Side-chain substitutions in a nanobody against a DUF4387 domain-containing protein

The nanobody covers a patch of β-strands on its target, a DUF4387 domain-containing protein, along with an adjoining loop and a helical edge. The surface mixes exposed hydrophobic side chains with charged ones. The structures and binding effects described here all come from computation, and none has been measured.

Target sequence: MKKVPLVDLAKTIRSKNAGVDHITFDIIFRDREVYEYIKQNQLITKEMVAQIYNISPEKIVLFVYFDPAKAIKFTIRRSKPSGSPGETDVMGAQQYPPLFEISLTLPESLLKEEGGGSKG

Starting nanobody: QVQLQESGGGSVQAGGSLRLSCVASGSKQPPHSMDWYRQAPGKQRELVAGILIDGITDYGDFVKGRFTISRDNAKNTVYLQMDSLKPEDTAVYYCAAILLSASGEENFYWGHGTQVTVSS

Predicted structure:
Amino acid sequence: MKKVPLVDLAKTIRSKNAGVDHITFDIIFRDREVYEYIKQNQLITKEMVAQIYNISPEKIVLFVYFDPAKAIKFTIRRSKPSGSPGETDVMGAQQYPPLFEISLTLPESLLKEEGGGSKG
Amino acid sequence: QVQLQESGGGSVQAGGSLRLSCVASGSKQPPHSMDWYRQAPGKQRELVAGILIDGITDYGDFVKGRFTISRDNAKNTVYLQMDSLKPEDTAVYYCAAILLSASGEENFYWGHGTQVTVSS
């Protein structure tokens, strides 16, 4: 078993504003077998995301493993609309970086030795 | 086509009660979230209450226990019981729903709104 950063397992991690007061996130995995292992073992949960974003679980109004895209998709409701006093646009397009703090423990047999030490 | 149809709005004296209903039609699956928002003239739309498919609820701070959201998944209907109404509750109340499409897109649906007027 080896601890691996989520950012190394994902093809794409992104967020965007949605609706009036929601933010939608996508974590799209590179490898089908890794995705299926994460899903089967529930290594990423609604409760984990709530803790990472320091919000109550009811603010996560959608959380799904979406098999066709090898993706975890979730949507957070903000307590205040965009543009309210004390709120910033940062909650929209730039909210995915806290997900980079996630690391998962995976069987080494799932981890391919790619020569990908370089990051662009 | 998903459509949201609101009912139960009207006029009431301060201290009175109203019960709003919203029926979601045209959906093959229950919405992940069904919510009530309100908007008074010159103000931004704000969350009144939301209820997730698993029954978890979320309330705006101003509700302070006066309103209760509930849902009947068999009827694809969400209810908002509003008690101890105040003139400040005067607004157009909108039903909203969040669904995931077959392609994995989060879709937000809105009703036409129903007027609630609370006179002193």

Residues are numbered sequentially along each chain, not by an antibody scheme. Every substitution is in the nanobody, and each mutant is built on and compared with the current lead, initially the starting design.

1. The substitution p.Gly104Asp replaces a CDR3 glycine whose backbone hydrogen-bonds to target Lys73. Predicted binding is much weaker, and the starting design stays. No reliable pose emerges. An acid beside a lysine looks attractive, but this turn may need glycine's backbone freedom or lack room for a side chain.

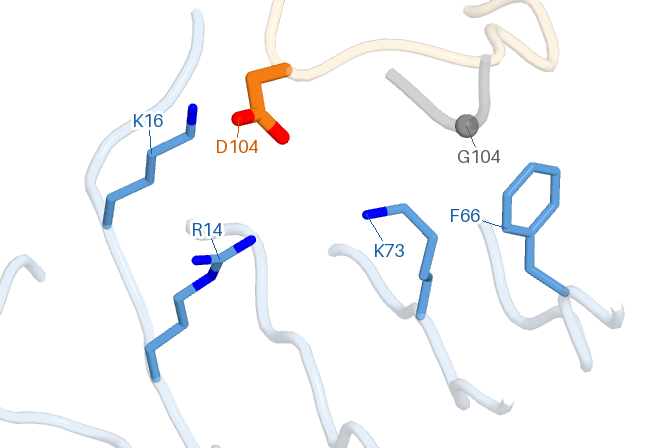
The p.Gly104Asp mutant laid onto the earlier pose, with the old residue gray, the new side chain orange, and target Arg14, Lys16, Phe66 and Lys73 blue. Dashes in these pictures mark polar contacts in a single prediction; the text follows the consensus of the predictions, so the two can differ.

2. In CDR2, p.Leu52Tyr changes a leucine that rests against target Val61. The mutant is predicted to bind far more loosely than the current lead and is dropped. It cannot be placed with confidence, perhaps because a rigid phenol ring does not fit where leucine does.

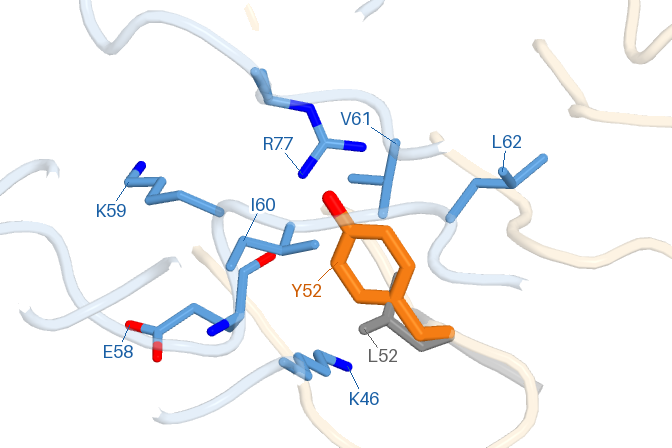
The p.Leu52Tyr mutant laid onto the earlier pose, near target Glu58, Val61 and Leu62.

3. Phe108 of CDR3 lies against target Ala18, Gly19 and His22, and p.Phe108Glu swaps its ring for a carboxylate. The predicted effect on binding is about nil, so the lead stands. Glu108 hydrogen-bonds to His22, and nanobody Arg45 gains a salt bridge to target Asp21. Meanwhile framework Tyr37 loses its hydrogen bond to Asp21, and Trp110 leaves target Val20. The new polar contacts seem to offset what is lost.

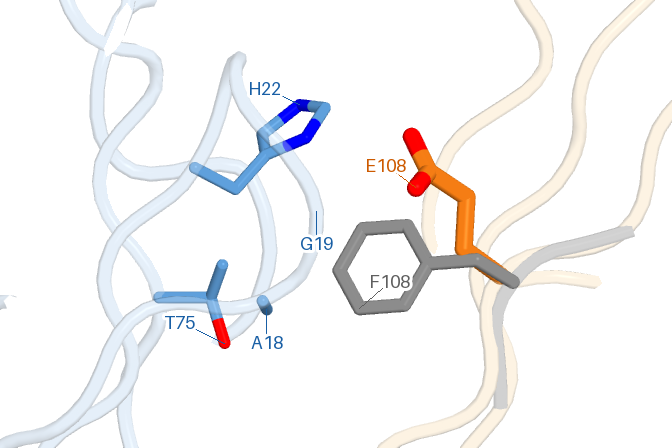
The p.Phe108Glu substitution with target Ala18, Gly19, His22 and Thr75.

4. With p.His32Tyr, a larger ring replaces the CDR1 histidine that touches target Leu62. Set against the current lead, its computed binding is better, and this mutant becomes the lead. Tyr32 keeps Leu62 and also reaches target Val64, so the gain probably comes from covering more of this hydrophobic strand surface.

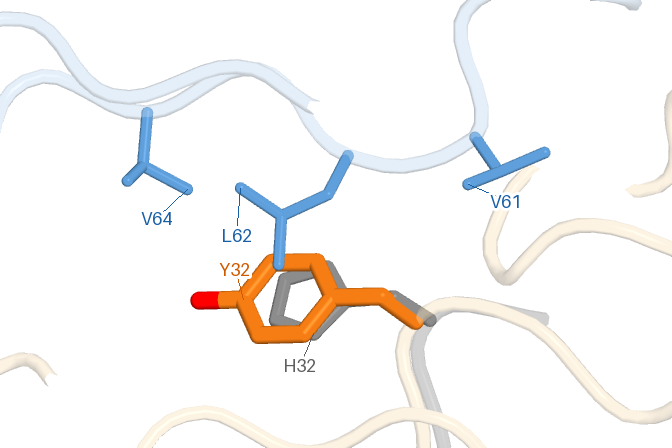
The p.His32Tyr substitution with target Val61, Leu62 and Val64.

5. The substitution p.Tyr32Val puts a short, branched side chain in place of the ring spanning target Leu62 and Val64. Modelled binding is weaker, and tyrosine stays. Val32 reaches only Leu62. In CDR3, Glu106 picks up target Leu62 and Thr75 and moves away from the like-charged Asp26, while Leu100 loses target Phe66. These adjustments apparently cannot make up for the missing ring.

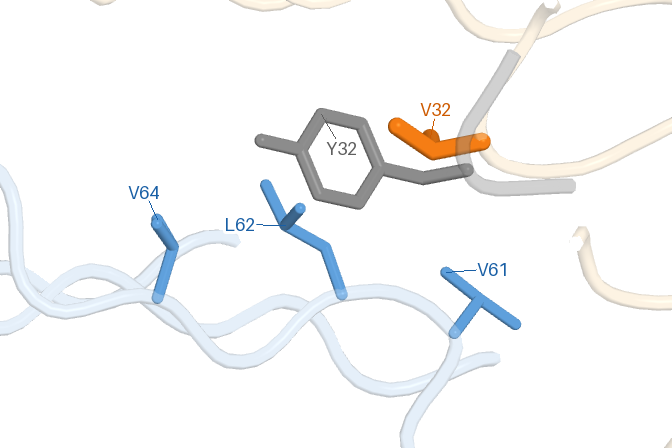
The p.Tyr32Val substitution with target Val61, Leu62 and Val64.

6. Nanobody Asp58, in CDR2, forms salt bridges with target Lys59 and Arg77 but sits close to the target's own Glu58; p.Asp58Glu lengthens it by a methylene. Predicted binding is on par with the current lead, which is retained. Both salt bridges survive and the close approach of like charges disappears, to no evident benefit. Either acid seems able to serve the basic pair.

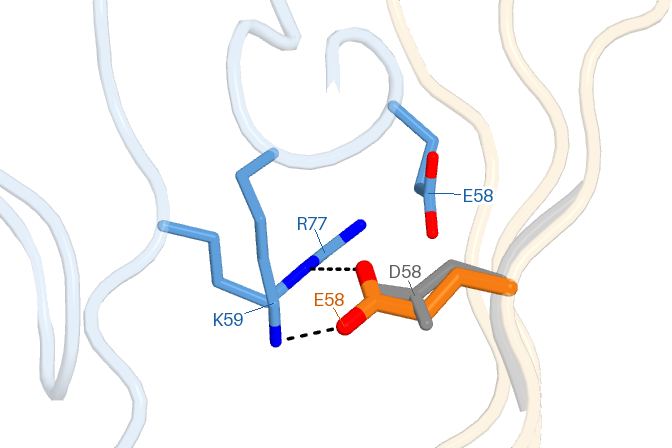
The p.Asp58Glu substitution with target Glu58, Lys59 and Arg77.

7. In CDR1, p.Asp35Thr removes another acid that forms a salt bridge with target Arg77. Binding is expected to be much weaker, so aspartate stays. The mutant has no dependable pose. Threonine cannot balance the arginine's charge, which suggests that this ion pair anchors the complex.

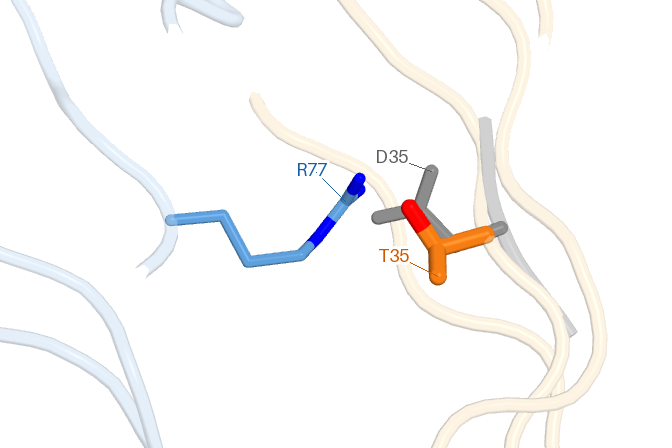
The p.Asp35Thr mutant laid onto the earlier pose, beside target Arg77.

8. The substitution p.Tyr32Leu offers target Leu62 and Val64 an aliphatic partner instead of the tyrosine ring. Its computed binding is far worse than the lead's, and it is set aside. Leu32 touches only Leu62, and neighbouring nanobody Ser33 loses a hydrogen bond to target Arg77. That extra loss may be why leucine fares worse than valine.

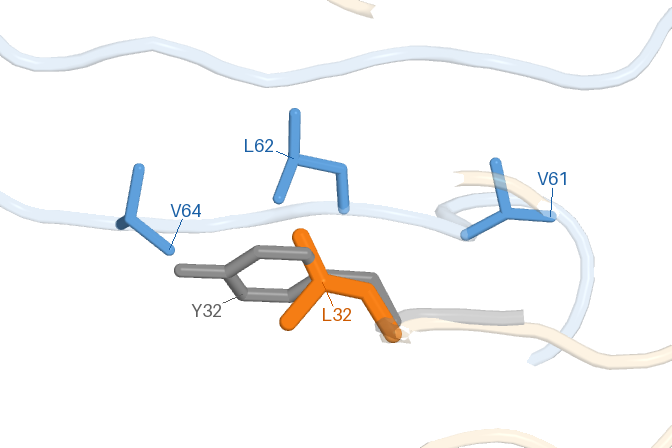
The p.Tyr32Leu substitution with target Val61, Leu62 and Val64.

9. With p.Tyr32Met, a long, flexible side chain replaces the same ring over target Leu62 and Val64. Predicted binding is weaker, so Tyr32 is kept. Methionine also reaches only Leu62, while nanobody Leu100 trades target Phe66 for Val64. Hydrophobicity alone is apparently not enough here: tyrosine's breadth and flat shape seem to matter.

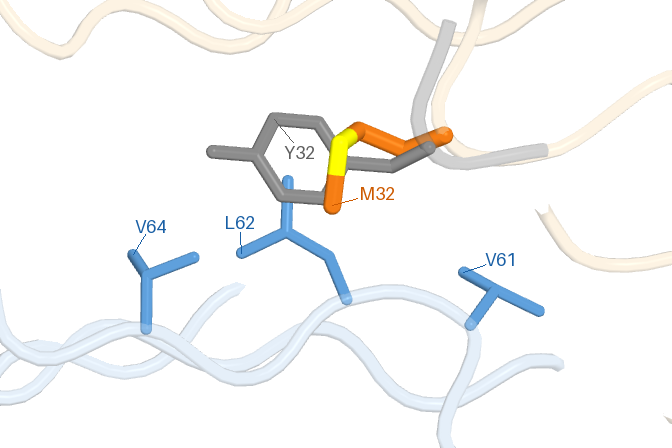
The p.Tyr32Met substitution with target Val61, Leu62 and Val64.

10. Ser33 of CDR1 hydrogen-bonds to target Arg77, and p.Ser33Asp gives it a negative charge. The mutant is expected to bind far more loosely than the current lead and goes no further. No convincing complex is modelled, so contacts cannot explain the result. Possibly another carboxylate is too crowded among the nanobody acids already around Arg77.

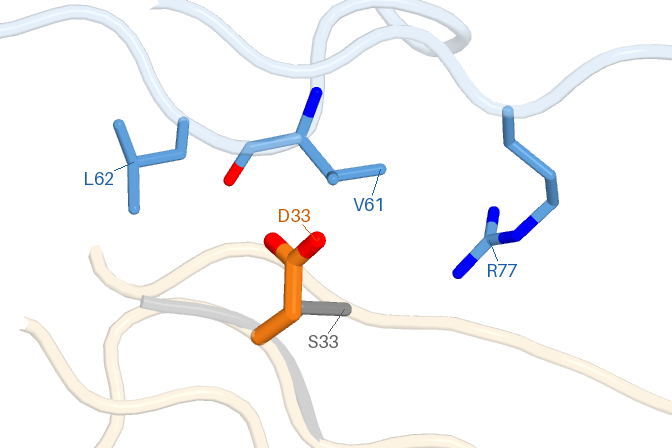
The p.Ser33Asp mutant laid onto the earlier pose, near target Val61, Leu62 and Arg77.

11. The substitution p.Leu52Phe changes the CDR2 leucine, which in the current lead contacts target Glu58 as well as Val61. Binding is predicted to become much weaker, and leucine stays. As with tyrosine, the pose is unresolved. Phenylalanine has no hydroxyl, so the ring's bulk or shape is the probable shared problem.

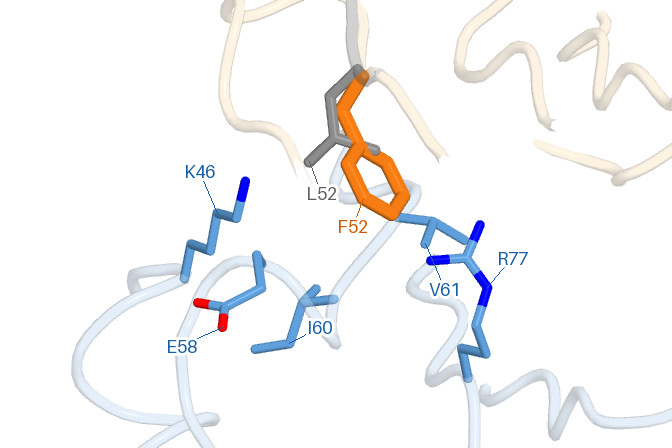
The p.Leu52Phe mutant laid onto the earlier pose, near target Glu58, Ile60 and Val61.

12. Ile56 of CDR2 leans on target Glu58, and p.Ile56Lys brings an opposite charge to that glutamate. Computed binding is roughly equivalent to the lead's, and the substitution is not kept. Lys56 only grazes Glu58 and forms no salt bridge, while nanobody Phe108 loses target Gly19. The flexible lysine may simply stay solvated.

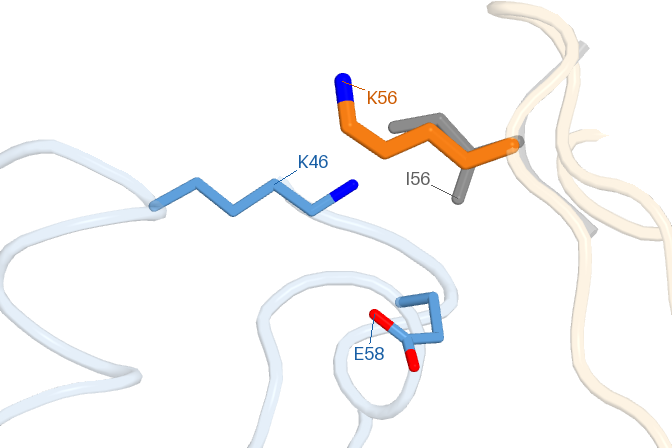
The p.Ile56Lys substitution with target Lys46 and Glu58.

13. With p.Leu52Glu, an acid replaces the leucine lying against target Glu58 and Val61. Modelled binding is much weaker, leaving the lead unchanged. No trustworthy pose is found. A carboxylate between a valine and another acid would plausibly suffer both desolvation and repulsion; with the aromatic mutants, this points to a snug, nonpolar site.

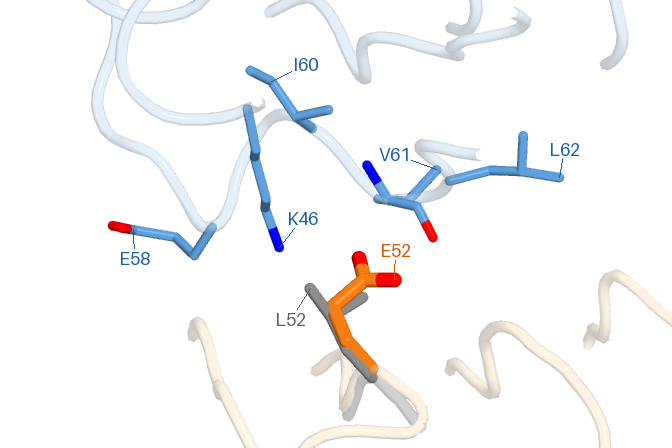
The p.Leu52Glu mutant laid onto the earlier pose, near target Glu58, Val61 and Leu62.

14. Asp54 of CDR2 makes only marginal contact with target Lys46, and p.Asp54Glu extends its reach. The mutant is predicted to bind about as well as the current lead, so aspartate remains. Glu54 does form a salt bridge with Lys46, but the aspartate may already supply much of that attraction.

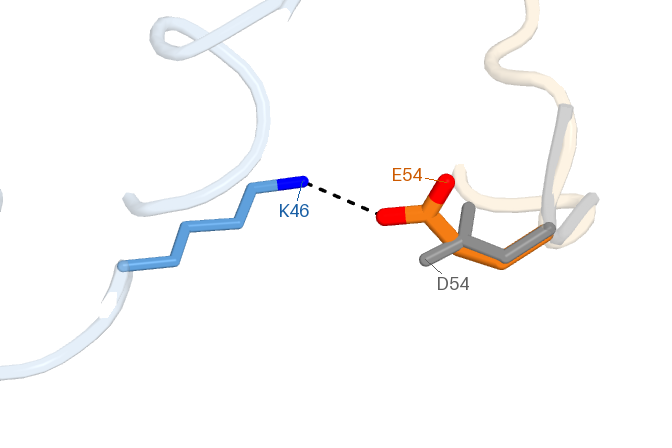
The p.Asp54Glu substitution with target Lys46.

15. The substitution p.Ile56Leu moves the branch point of the side chain resting on target Glu58. Binding is expected to be stronger, and this mutant becomes the lead, carrying Tyr32 with it. Leu56 contacts target Pro57 as well as Glu58. In CDR3, Leu100 gains target Val64, and Glu106 forms a salt bridge with target Lys16 while clearing Asp26. Leucine probably fits this helical edge better, though the distant changes may share in the gain.

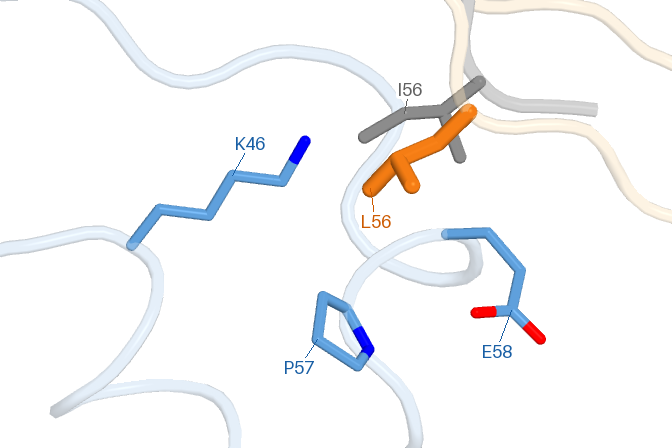
The p.Ile56Leu substitution with target Lys46, Pro57 and Glu58.

16. In the current lead, Asp54 now forms a salt bridge with target Lys46, and p.Asp54Ser removes its charge. Computed binding is worse, so the acid is retained. Ser54 has no lasting contact with the target. Nanobody Leu100 also loses target Val64, and Glu106 gives up its bonds to target Lys16 and Thr24 and returns toward Asp26. An acid of either length at position 54 may help hold the whole nanobody in place.

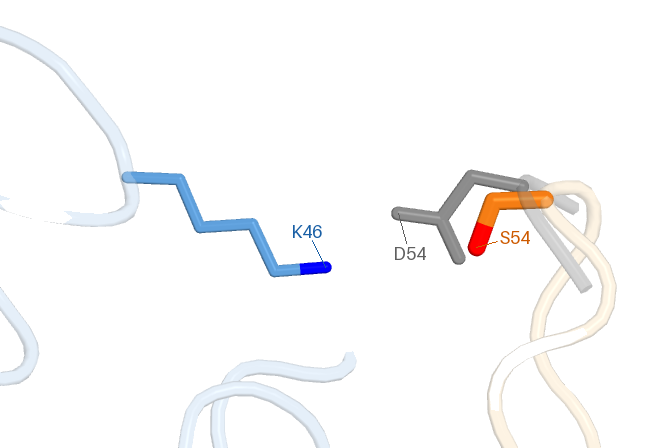
The p.Asp54Ser substitution with target Lys46.

17. With p.Phe108Ala, the ring against target Ala18, Gly19 and His22 is cut back to a methyl group. Predicted binding is much weaker, and phenylalanine stays. Ala108 makes no steady contact and the nanobody shifts: Tyr37 loses its hydrogen bond to target Asp21, Ile98 leaves target Val61, and Leu100 leaves Val64. Since glutamate was tolerated, the need seems to be for a side chain that reaches His22, aromatic or not.

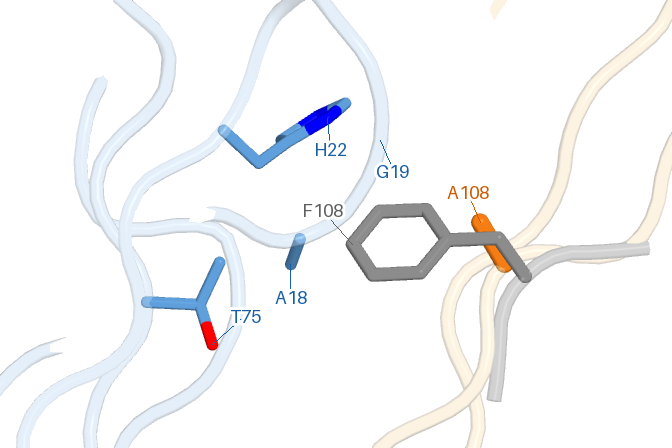
The p.Phe108Ala substitution with target Ala18, Gly19, His22 and Thr75.

18. Leu100 of CDR3 nestles against target Val64, Phe66 and Lys73, and p.Leu100Lys makes it cationic. The mutant is expected to bind far more loosely than the current lead and is discarded. Its position on the target is uncertain. Lysine would presumably bury a charge against hydrophobic residues while also repelling Lys73.

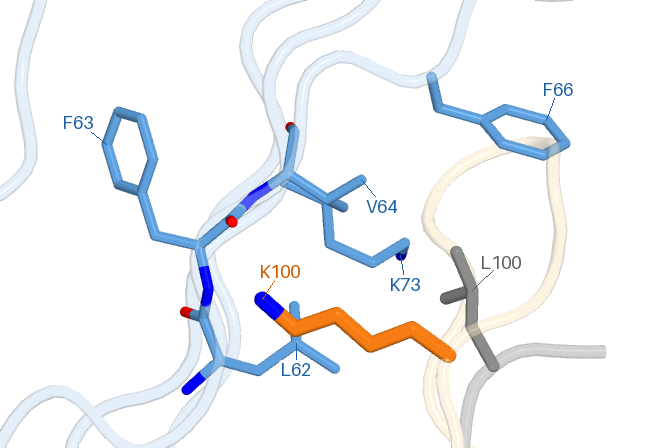
The p.Leu100Lys mutant laid onto the earlier pose, near target Val64, Phe66 and Lys73.

The best design overall is mutant 15, which carries p.His32Tyr and p.Ile56Leu. It is predicted to bind far better than the starting nanobody, with moderate confidence in the modelled interface.

Final nanobody: QVQLQESGGGSVQAGGSLRLSCVASGSKQPPYSMDWYRQAPGKQRELVAGILIDGLTDYGDFVKGRFTISRDNAKNTVYLQMDSLKPEDTAVYYCAAILLSASGEENFYWGHGTQVTVSS

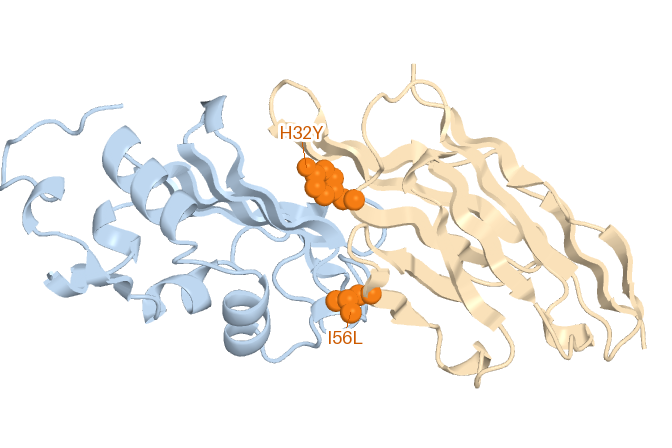
The final complex, with the target pale blue, the nanobody pale orange, and the side chains that differ from the start as orange spheres.

On the target's hydrophobic strand surface, the predictions favor well-fitted nonpolar packing: nanobody Leu52 on Val61, Leu100 on Val64 and Phe66, and Tyr32 on Leu62. Tyrosine outperforms histidine and the aliphatic residues tried there, although in the final model it is Leu100, not Tyr32, that touches Val64. At the helical edge, leucine is preferred at nanobody position 56, against target Pro57 and Glu58. Position 108 appears to need a side chain long enough to engage target His22.

Around that packing, the predictions favor nanobody acids facing the target's basic residues: Asp35 at Arg77, aspartate or glutamate at position 58 for Lys59 and Arg77, and either acid at position 54 for Lys46. Glu106 pairs with target Lys16 and Lys73, though it was never varied. The predictions argue against rings or an acid at nanobody position 52, lysine at 100, alanine at 108, and removing the charge at 35 or 54. Nor does a nearby opposite charge guarantee a gain: lysine at 56 adds nothing, and Ser33 and Gly104 are both far preferred to aspartate.